The surface of ClpS that the binder covered was mostly helical, with a short stretch of loop at one edge, and it mixed aromatic and aliphatic side chains with histidines and acidic groups. ClpS is a bacterial adaptor that delivers substrates to the ATP-dependent Clp protease. The binder was a nanobody (VHH) of 114 residues.

Target sequence: MPTQTQTRPEHRLGTGQDQPWMVILFNDDHHTFDAVITQVQKATGCSPAEAFHITYTAHTHGQAVAYVGSWAECEQVASVLREIALHVELEVAS

Starting nanobody: QVQLVESGGGLVQAGGSLRLSCAASGSLSDDYIMGWYRQAPGKQRELVAAITALGLAFYADSVKGRFTLSRDNAKNTVYLQMNSLKPEDTAVYYCNVYRRRGYWGQGTQVTVSS

Backbone model:
Amino acid sequence: MPTQTQTRPEHRLGTGQDQPWMVILFNDDHHTFDAVITQVQKATGCSPAEAFHITYTAHTHGQAVAYVGSWAECEQVASVLREIALHVELEVAS
Amino acid sequence: QVQLVESGGGLVQAGGSLRLSCAASGSLSDDYIMGWYRQAPGKQRELVAAITALGLAFYADSVKGRFTLSRDNAKNTVYLQMNSLKPEDTAVYYCNVYRRRGYWGQGTQVTVSS
């Protein structure tokens, strides 16, 4: 089958628009630990240990980085986290 | 208030086994995370294993397959079965319960000799 270029490389434009983005998960007193950990795993595909760490950090430090990736990936992750009304925001990773 | 009492630490040869226990005073029927962290000399405290109120368990990669976390809900007690112990597992092991804030045990020493 012929190979078609349909997706640009991660750095195809060499601009700040290709910089990694972060999904920031904020502390939440309205969800159980089980609910948040499960949703973080669903949204990011991370390990149970990583999801636990993210959730614990959000609670103890007020926020945690839940995911780092492209804008499109972070928007998808944020959408899934918001399915249960978790408070998340997207920021450019420095 | 939650108070934690750990036991079961000690000295063991590499390849051996130990079982740690942590009994919590108070109700754990609410939302919580309970488990074990460890801290080796000169290192940061790290998660070993934890379990949620509904029974979802998590393990650090370094112990997965060798350590098993279990619960006795009637006694508000968690157990860490540590098999195939390595010198790298040498640390003070701390029980932890998180319900709005973290509660920590006094720590129990595990020493694995080669």
């Amino acid at each position: 089958m012929p190979t078609q270029t349909q997706t640009r490389p991660e750095h195809r434009l060499g601009t700040g628009q290709d910089q990694p983005w972060m999904v920031i998960l904020f502390n939440d007193d309205h969800h159980t630990f089980d609910a948040v950990i499960t949703q973080v795993q669903k949204a990011t595909g991370c390990s149970p240990a990583e999801a636990f760490h993210i959730t614990y950090t959000a609670h103890t430090h007020g926020q945690a980085v839940a995911y780092v990736g492209s804008w499109a990936e972070c928007e998808q992750v944020a959408s899934v986290l918001r399915e249960i009304a978790l408070h998340v925001e997207l920021e450019v990773a420095s | 208030q939650v108070q934690l009492v750990e036991s079961g630490g000690g000295l063991v040869q590499a390849g051996g086994s130990l079982r740690l226990s942590c009994a919590a005073s108070g109700s754990l029927s609410d939302d919580y995370i309970m488990g074990w962290y460890r801290q080796a000399p000169g290192k940061q405290r790290e998660l070993v294993a934890a379990i949620t109120a509904l029974g979802l368990a998590f393990y650090a990669d370094s112990v997965k397959g060798r350590f098993t976390l279990s619960r006795d809900n009637a006694k508000n007690t968690v157990y860490l079965q540590m098999n195939s112990l390595k010198p790298e597992d040498t640390a003070v092991y701390y029980c932890n319960v998180y319900r709005r804030r973290g509660y920590w045990g006094q720590g129990t020493q595990v020493t694995v000799s080669s």

All structures and effects described here came from computational prediction, and none was measured. Residues are numbered sequentially along each chain, without an antibody numbering scheme. On the target, the helical part of the site included F33, D34, I37, P48, F52, H53, Y56, H59 and T60, and the loop supplied D29, H31 and T32. Each round changed the template, meaning the best design up to that point, and was compared with it. The first template was the starting nanobody, which could not be placed on the target with confidence.

Round 1 substituted T to S at position 52, in CDR2. Predicted affinity for the target rose, and the variant became the template. The nanobody now had a defined pose, in which its S52 formed a hydrogen bond to the target's D34. Threonine also has a hydroxyl, so the difference may have been its extra methyl group, which could crowd the site or restrict where the hydroxyl points.

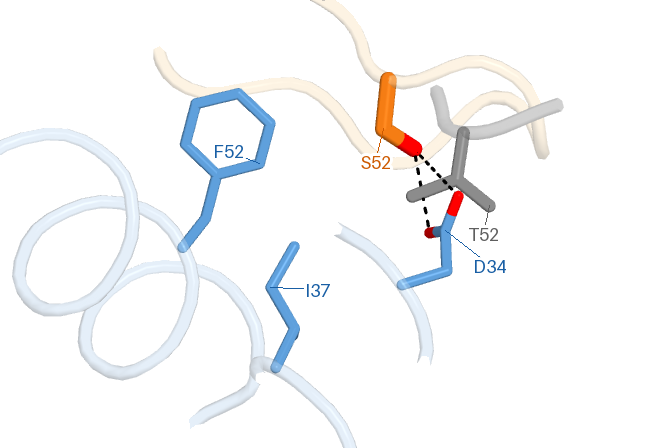
T to S at position 52 near the target's D34, I37 and F52, with the old side chain in gray, the new one in orange and target residues in blue. In every panel, a dashed line is a polar contact in that particular model; only those that persist from model to model count as bonds in the text.

Round 2 changed the same residue again, S to G at position 52. The variant's modelled grip on the target was far looser than before, and serine was kept. Glycine has no side chain to offer the target's D34, and no reliable pose remained. With round 1, this suggested that the position needed a hydroxyl on a very small side chain.

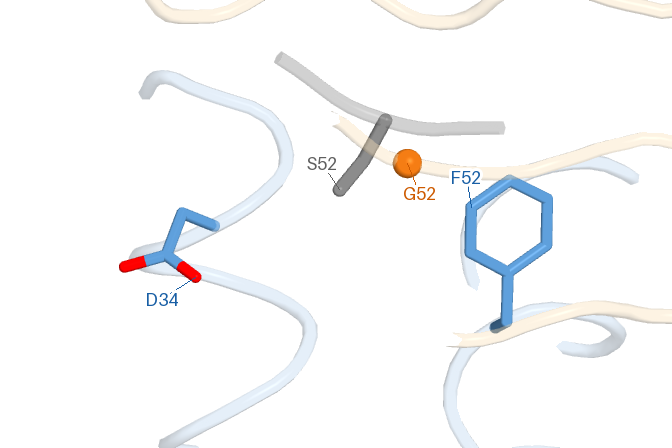
S to G at position 52, with the target's D34 and F52.

Round 3 combined L to I at position 56, in CDR2, with Y to D at position 98, in CDR3. The pair was predicted to improve binding greatly, and both substitutions entered the template. Isoleucine lay against the same hydrophobic patch as leucine had, the target's I37, P48 and F52. The binder's Y98 had rested on the target's F33, H59 and T60, with a hydrogen bond to the backbone of H59. Aspartate instead touched the target's Y56 and H59 and hydrogen bonded to both. A short carboxylate is a good partner for a phenol and an imidazole, which could explain the gain, although the two substitutions were not tested separately.

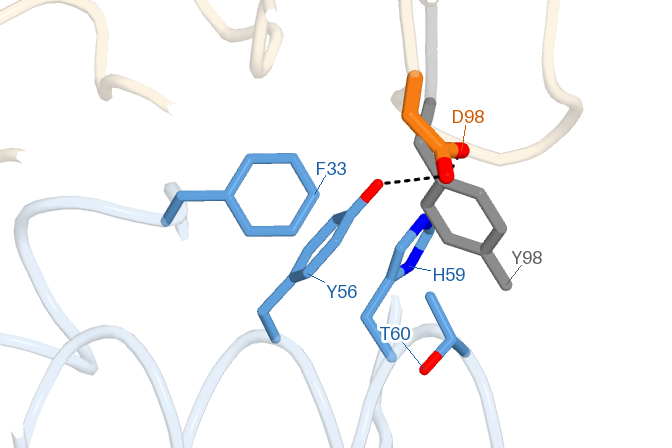
Y to D at position 98, with the target's F33, Y56, H59 and T60.

Round 4 substituted I to W at position 33, in CDR1. Applied to the template, this strongly disfavored binding in the prediction, and it was dropped. Isoleucine had sat against three target rings, F33, F52 and Y56. Tryptophan touched all three and reached H59 too, but the binder's D98 lost its hydrogen bond to the target's Y56 and its packing against H59. The binder's D31 also came close to the like charge of the target's D34. The large ring seemed to have displaced its neighbours, and the few contacts gained elsewhere did not compensate.

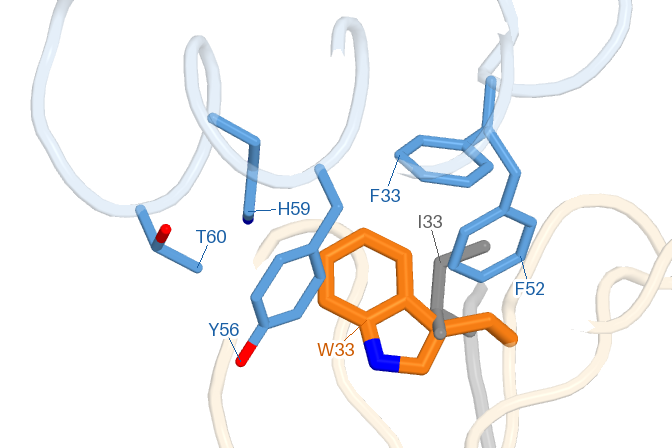
I to W at position 33, with the target's F33, F52, Y56, H59 and T60.

Round 5 made three substitutions: D to N at position 31 in CDR1, I to L at position 56, and R to S at position 100 in CDR3. As far as computed binding went, the set was highly detrimental, and the template stood. In the template, the binder's D31 touched the target's T32 and hydrogen bonded to the backbone of F33, while the binder's I56 covered the hydrophobic patch and its R100 formed a salt bridge with the target's D29. The variant could not be positioned with confidence. Serine could not have kept that salt bridge, but the loss could not be assigned to any one change.

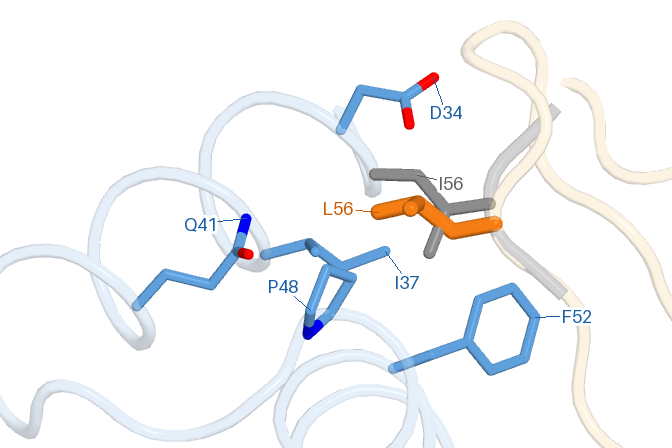
I to L at position 56, with the target's D34, I37, Q41, P48 and F52.

Round 6 paired I to L at position 56 with D to K at position 98. Predicted affinity fell steeply relative to the template, and neither was kept. Of the target's hydrophobic patch, leucine touched only I37. Lysine lay against the target's H59 and T60 without either of aspartate's hydrogen bonds, and the binder's D31 again approached the target's D34. Leucine had reached the whole patch before round 3, so the long, positive lysine may have shifted the pose.

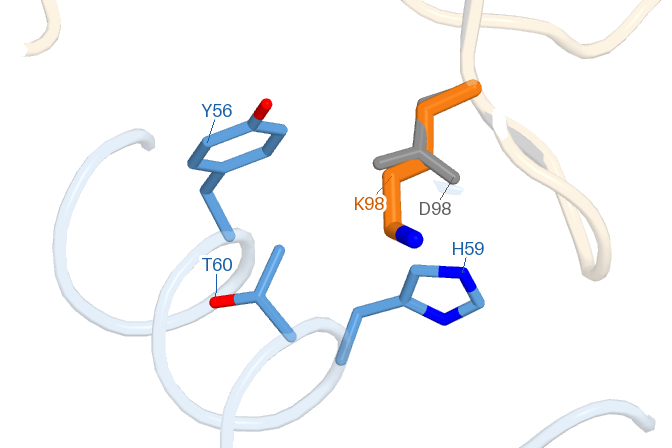
D to K at position 98, with the target's Y56, H59 and T60.

Round 7 brought together D to L at position 31, Y to F at position 32 and S to N at position 52. The expected grip on the target was much looser, and the template was unchanged. No dependable pose was found. The binder's Y32 had only grazed the target's F33, so the other two changes were the likelier causes. Leucine could not reproduce the hydrogen bond to the target's F33 backbone, and asparagine may have been too large for the space where serine met the target's D34 and F52.

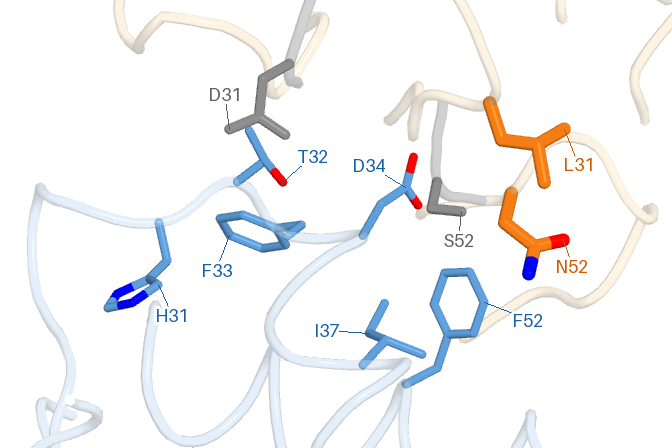
S to N at position 52 and D to L at position 31, with the target's H31, T32, F33, D34, I37 and F52.

Round 8 substituted R to M at position 99, in CDR3. By the prediction, this probably made no real difference to binding, and arginine stayed. Methionine gave up arginine's contact with the target's F33 but kept the hydrogen bond to the target's H59, which came from the binder's main chain. The binder's D98 lost its own bond to that histidine. Neither that bond nor the arginine side chain appeared essential here.

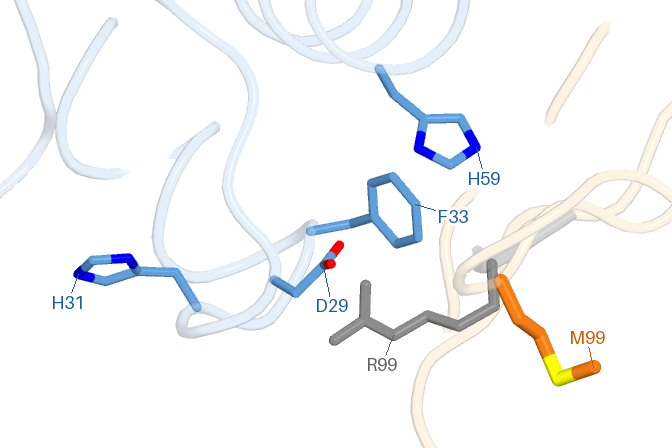
R to M at position 99, with the target's D29, H31, F33 and H59.

Round 9 combined D to N at position 31 with two CDR2 substitutions, L to G at position 54 and F to Y at position 58. Applied to the template, they favored binding in the model, and all three were carried forward. Asparagine kept aspartate's contacts with the target's T32 and the F33 backbone. Glycine kept a main-chain hydrogen bond to the target's D34 while shedding leucine's packing against it, and tyrosine lay on the target's F52 and H53 as phenylalanine had. Three other contacts lapsed: binder S52 with target F52, binder R100 with target D29, and the hydrogen bond from binder D98 to target H59. The contacts therefore did not explain the gain, though removing a negative charge and a greasy side chain from around the target's D34 may have helped.

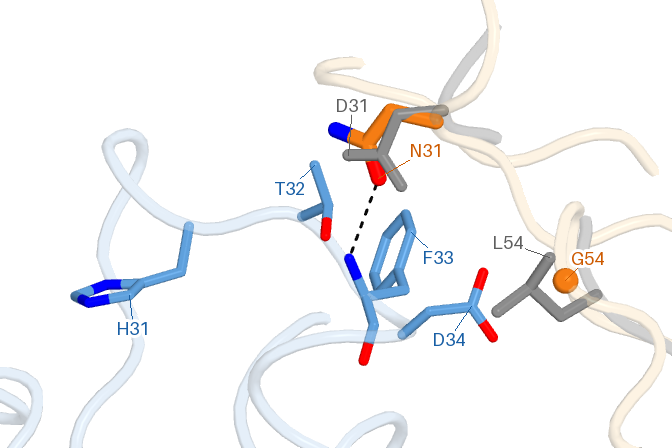
D to N at position 31 and L to G at position 54, with the target's H31, T32, F33 and D34.

Round 10 substituted N to K at position 96, at the base of CDR3. For predicted binding this was beneficial, and lysine joined the template. Asparagine had hydrogen bonded to the target's Y56, whereas lysine only brushed that residue and T60. However, the binder's S52 regained its contact with the target's F52, and the binder's D98 its hydrogen bond to H59. The benefit was perhaps indirect, coming from better seating of the other residues.

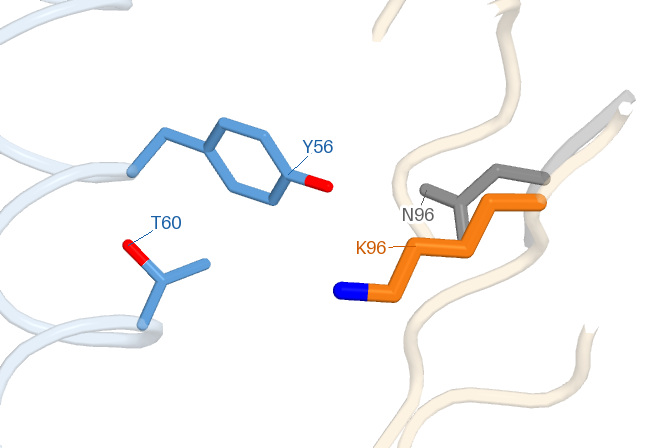
N to K at position 96, with the target's Y56 and T60.

Round 11 made N to P at position 31, A to L at position 53 in CDR2, and R to G at position 100. Computed affinity dropped far below the template's, and the set was discarded. Proline made no consistent contact, so asparagine's links to the target's T32 and F33 backbone were gone. Positions 53 and 100 were marginal contacts both before and after. The binder's Y32 settled on the target's F33, but the binder's I56 left the target's I37 and its D98 stopped packing on Y56, which suggested a disturbance across the interface.

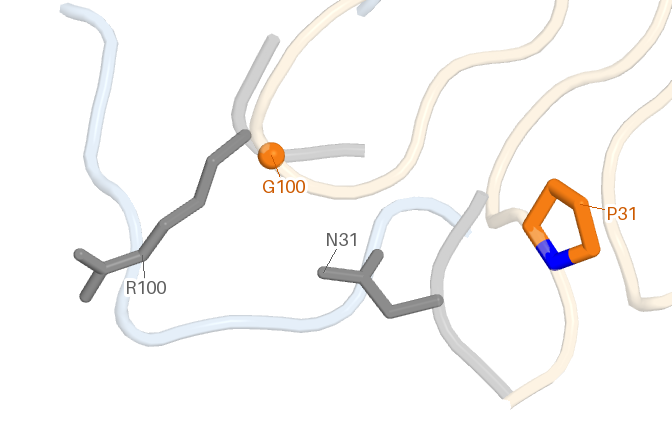
N to P at position 31 and R to G at position 100, with the old binder laid onto the new pose and no target residue near enough to draw.

Round 12 tried A to D at position 53 alone. The modelled grip was far looser than before, so alanine remained. Both residues made only glancing contact with the target's D34, and the contacts gave no explanation. Repulsion between the two carboxylates was a plausible cause, since it can act without close packing.

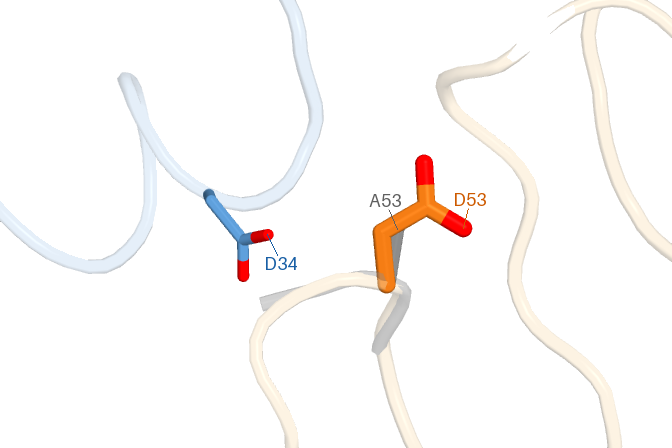
A to D at position 53, with the target's D34.

Round 13 substituted N to M at position 31. This was predicted to impair binding severely and was not kept. Methionine still touched the target's T32, but the hydrogen bond to the backbone of the target's F33 disappeared. Aspartate and asparagine had both made that bond, so this single change pointed to the need for a short polar side chain here. The results with leucine and proline agreed.

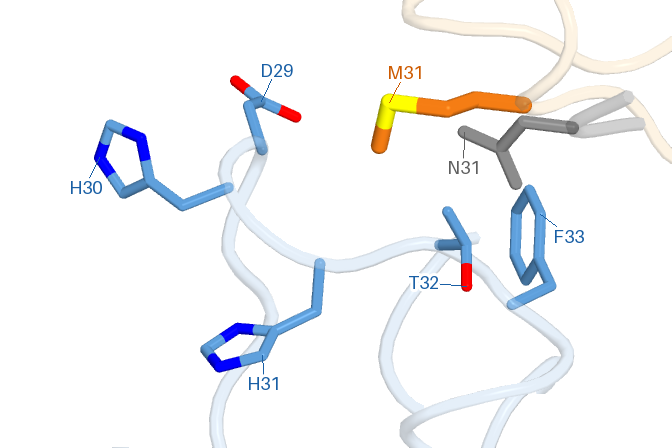
N to M at position 31, with the target's D29, H30, H31, T32 and F33.

Round 14 combined Y to D at position 32, I to W at position 56 and D to E at position 98. On the template, these heavily disfavored predicted binding, and none was retained. The binder's D32 lost tyrosine's light touch on the target's F33. Tryptophan kept the target's I37 and P48 and spread to D34 and Q41, but left F52, as did the binder's S52. Glutamate hydrogen bonded to the target's H59 but no longer to Y56, and lost contact with F33. Although the binder's R99 gained a main-chain bond to the target's H59, the larger side chains seemed to have loosened the hold on the central aromatic residues.

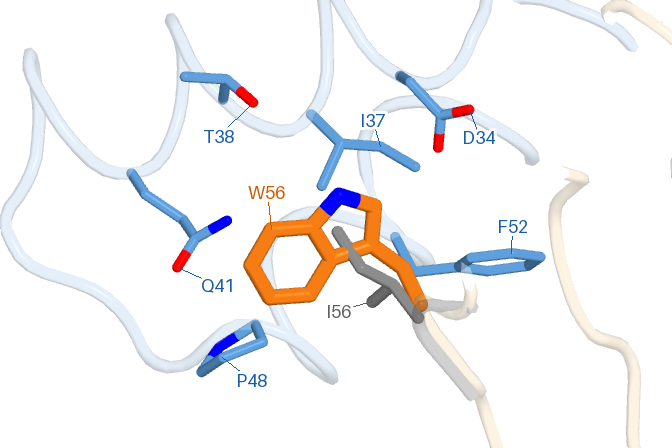
I to W at position 56, with the target's D34, I37, T38, Q41, P48 and F52.

Round 15 paired D to L at position 98 with R to N at position 100. As far as modelled binding went, this was very detrimental, and the template stayed. Leucine touched the same target residues as aspartate, F33, Y56 and H59, but made no hydrogen bonds. The binder's N100 was as peripheral as arginine had been, and its N31 gained some packing on the target's F33. The missing hydrogen bonds at position 98 were the likelier cause, implying that filling the space was not enough.

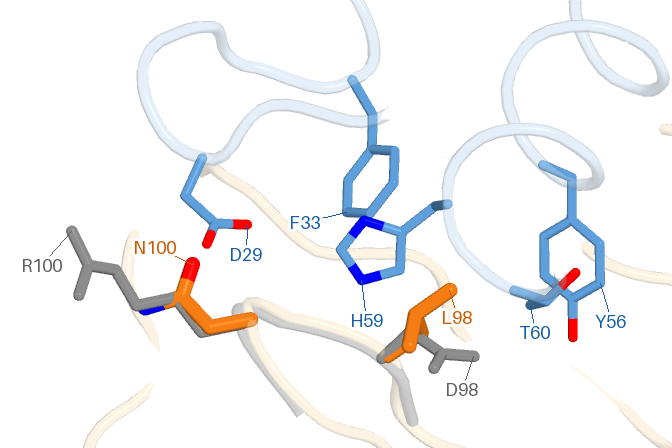
D to L at position 98 and R to N at position 100, with the target's D29, F33, Y56, H59 and T60.

Round 16 made two conservative substitutions, Y to F at position 58 and D to E at position 98. Predicted affinity fell sharply, and both were dropped. Phenylalanine kept tyrosine's contacts with the target's F52 and H53. Glutamate made both hydrogen bonds, to the target's Y56 and H59, but no longer packed against F33 or H59. Its extra methylene may have spoiled a close fit, although the loss of tyrosine's hydroxyl could also have contributed.

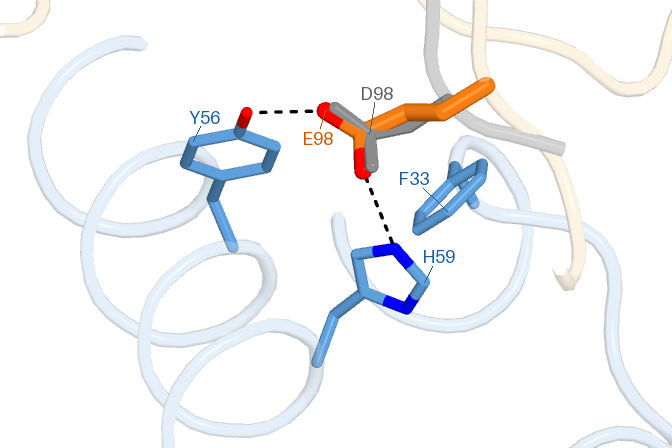
D to E at position 98, with the target's F33, Y56 and H59.

Round 17 combined G to P at position 54 with R to I at position 100. The variant's computed grip was much looser, and the template was retained. The nanobody no longer had a trustworthy pose. Proline lacks a backbone NH and restricts the loop's shape, so it probably could not keep the main-chain bond to the target's D34 that both leucine and glycine had made. The binder's R100 had only skimmed the target's D29 and H59, but its replacement could not be ruled out as a cause.

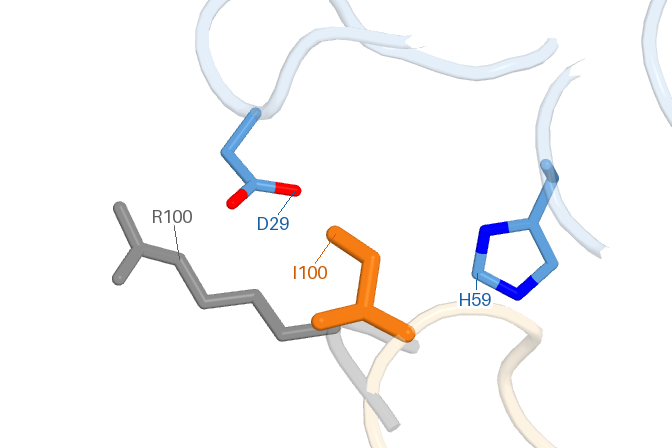
R to I at position 100, with the variant laid onto the earlier design's pose and the target's D29 and H59 drawn.

Round 18 substituted I to R at position 33. This was expected to impair binding greatly, and isoleucine was kept. The variant could not be placed with any certainty. Arginine would have put a long, charged side chain among the target's F33, F52 and Y56. Together with the tryptophan result, this suggested a need for something both nonpolar and compact.

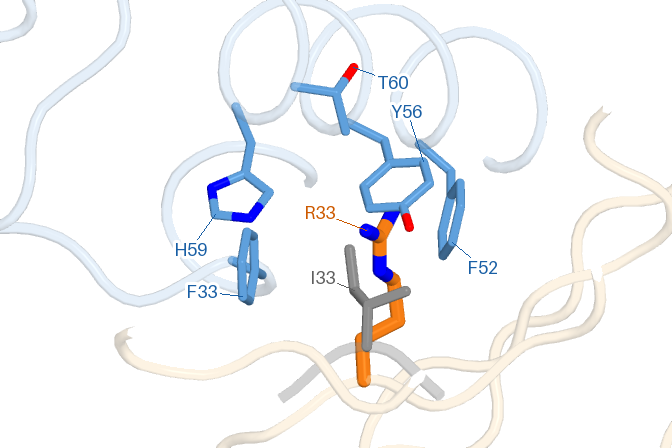
I to R at position 33, with the variant laid onto the earlier design's pose and the target's F33, F52, Y56, H59 and T60 drawn.

The best design overall was the template from round 10. It had a confidently modelled interface and was predicted to bind far better than the starting nanobody. It carried D to N at position 31, T to S at 52, L to G at 54, L to I at 56, F to Y at 58, N to K at 96 and Y to D at 98.

Final nanobody: QVQLVESGGGLVQAGGSLRLSCAASGSLSDNYIMGWYRQAPGKQRELVAAISAGGIAYYADSVKGRFTLSRDNAKNTVYLQMNSLKPEDTAVYYCKVDRRRGYWGQGTQVTVSS

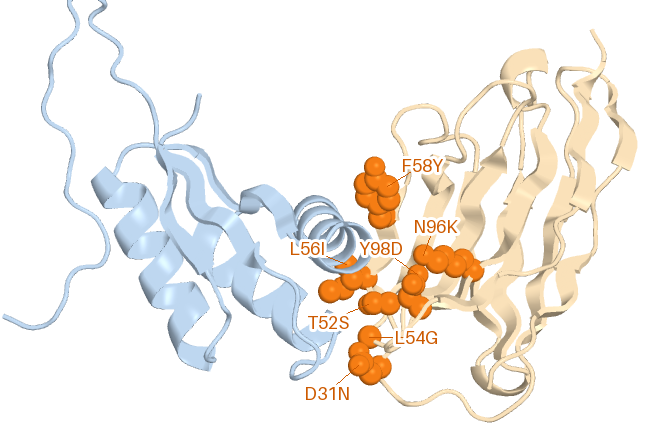
The whole final complex, with the target in pale blue, the binder in pale orange and the side chains that differ from the start as orange spheres.

The predictions favored a binder that covered the target's aromatic centre, F33, F52 and Y56, with a compact nonpolar residue, isoleucine at binder position 33. Around it, the binder's I56 covered the target's I37, P48 and F52, and its Y58 lay on F52 and H53. The binder's A50 also touched the target's F52, while framework residues Y37 and L47 met the target's Y56, the tyrosine through a hydrogen bond as well. These last three positions were never varied.

The favored polar contacts were short and closely fitted. Asparagine at binder position 31 bonded to the target's F33 backbone, serine at 52 and the main chain of glycine at 54 bonded to the target's D34, and aspartate at 98 bonded to the target's Y56 and H59. Lysine was preferred to asparagine at binder position 96 despite little direct contact, and position 99 tolerated methionine.

Single substitutions argued against tryptophan or arginine at binder position 33, threonine or glycine at 52, methionine at 31, and aspartate at 53, beside the target's D34. With less certainty, because they came in combinations, the predictions also disfavored proline at 31 or 54, tryptophan at 56, and longer or nonpolar replacements for aspartate at 98.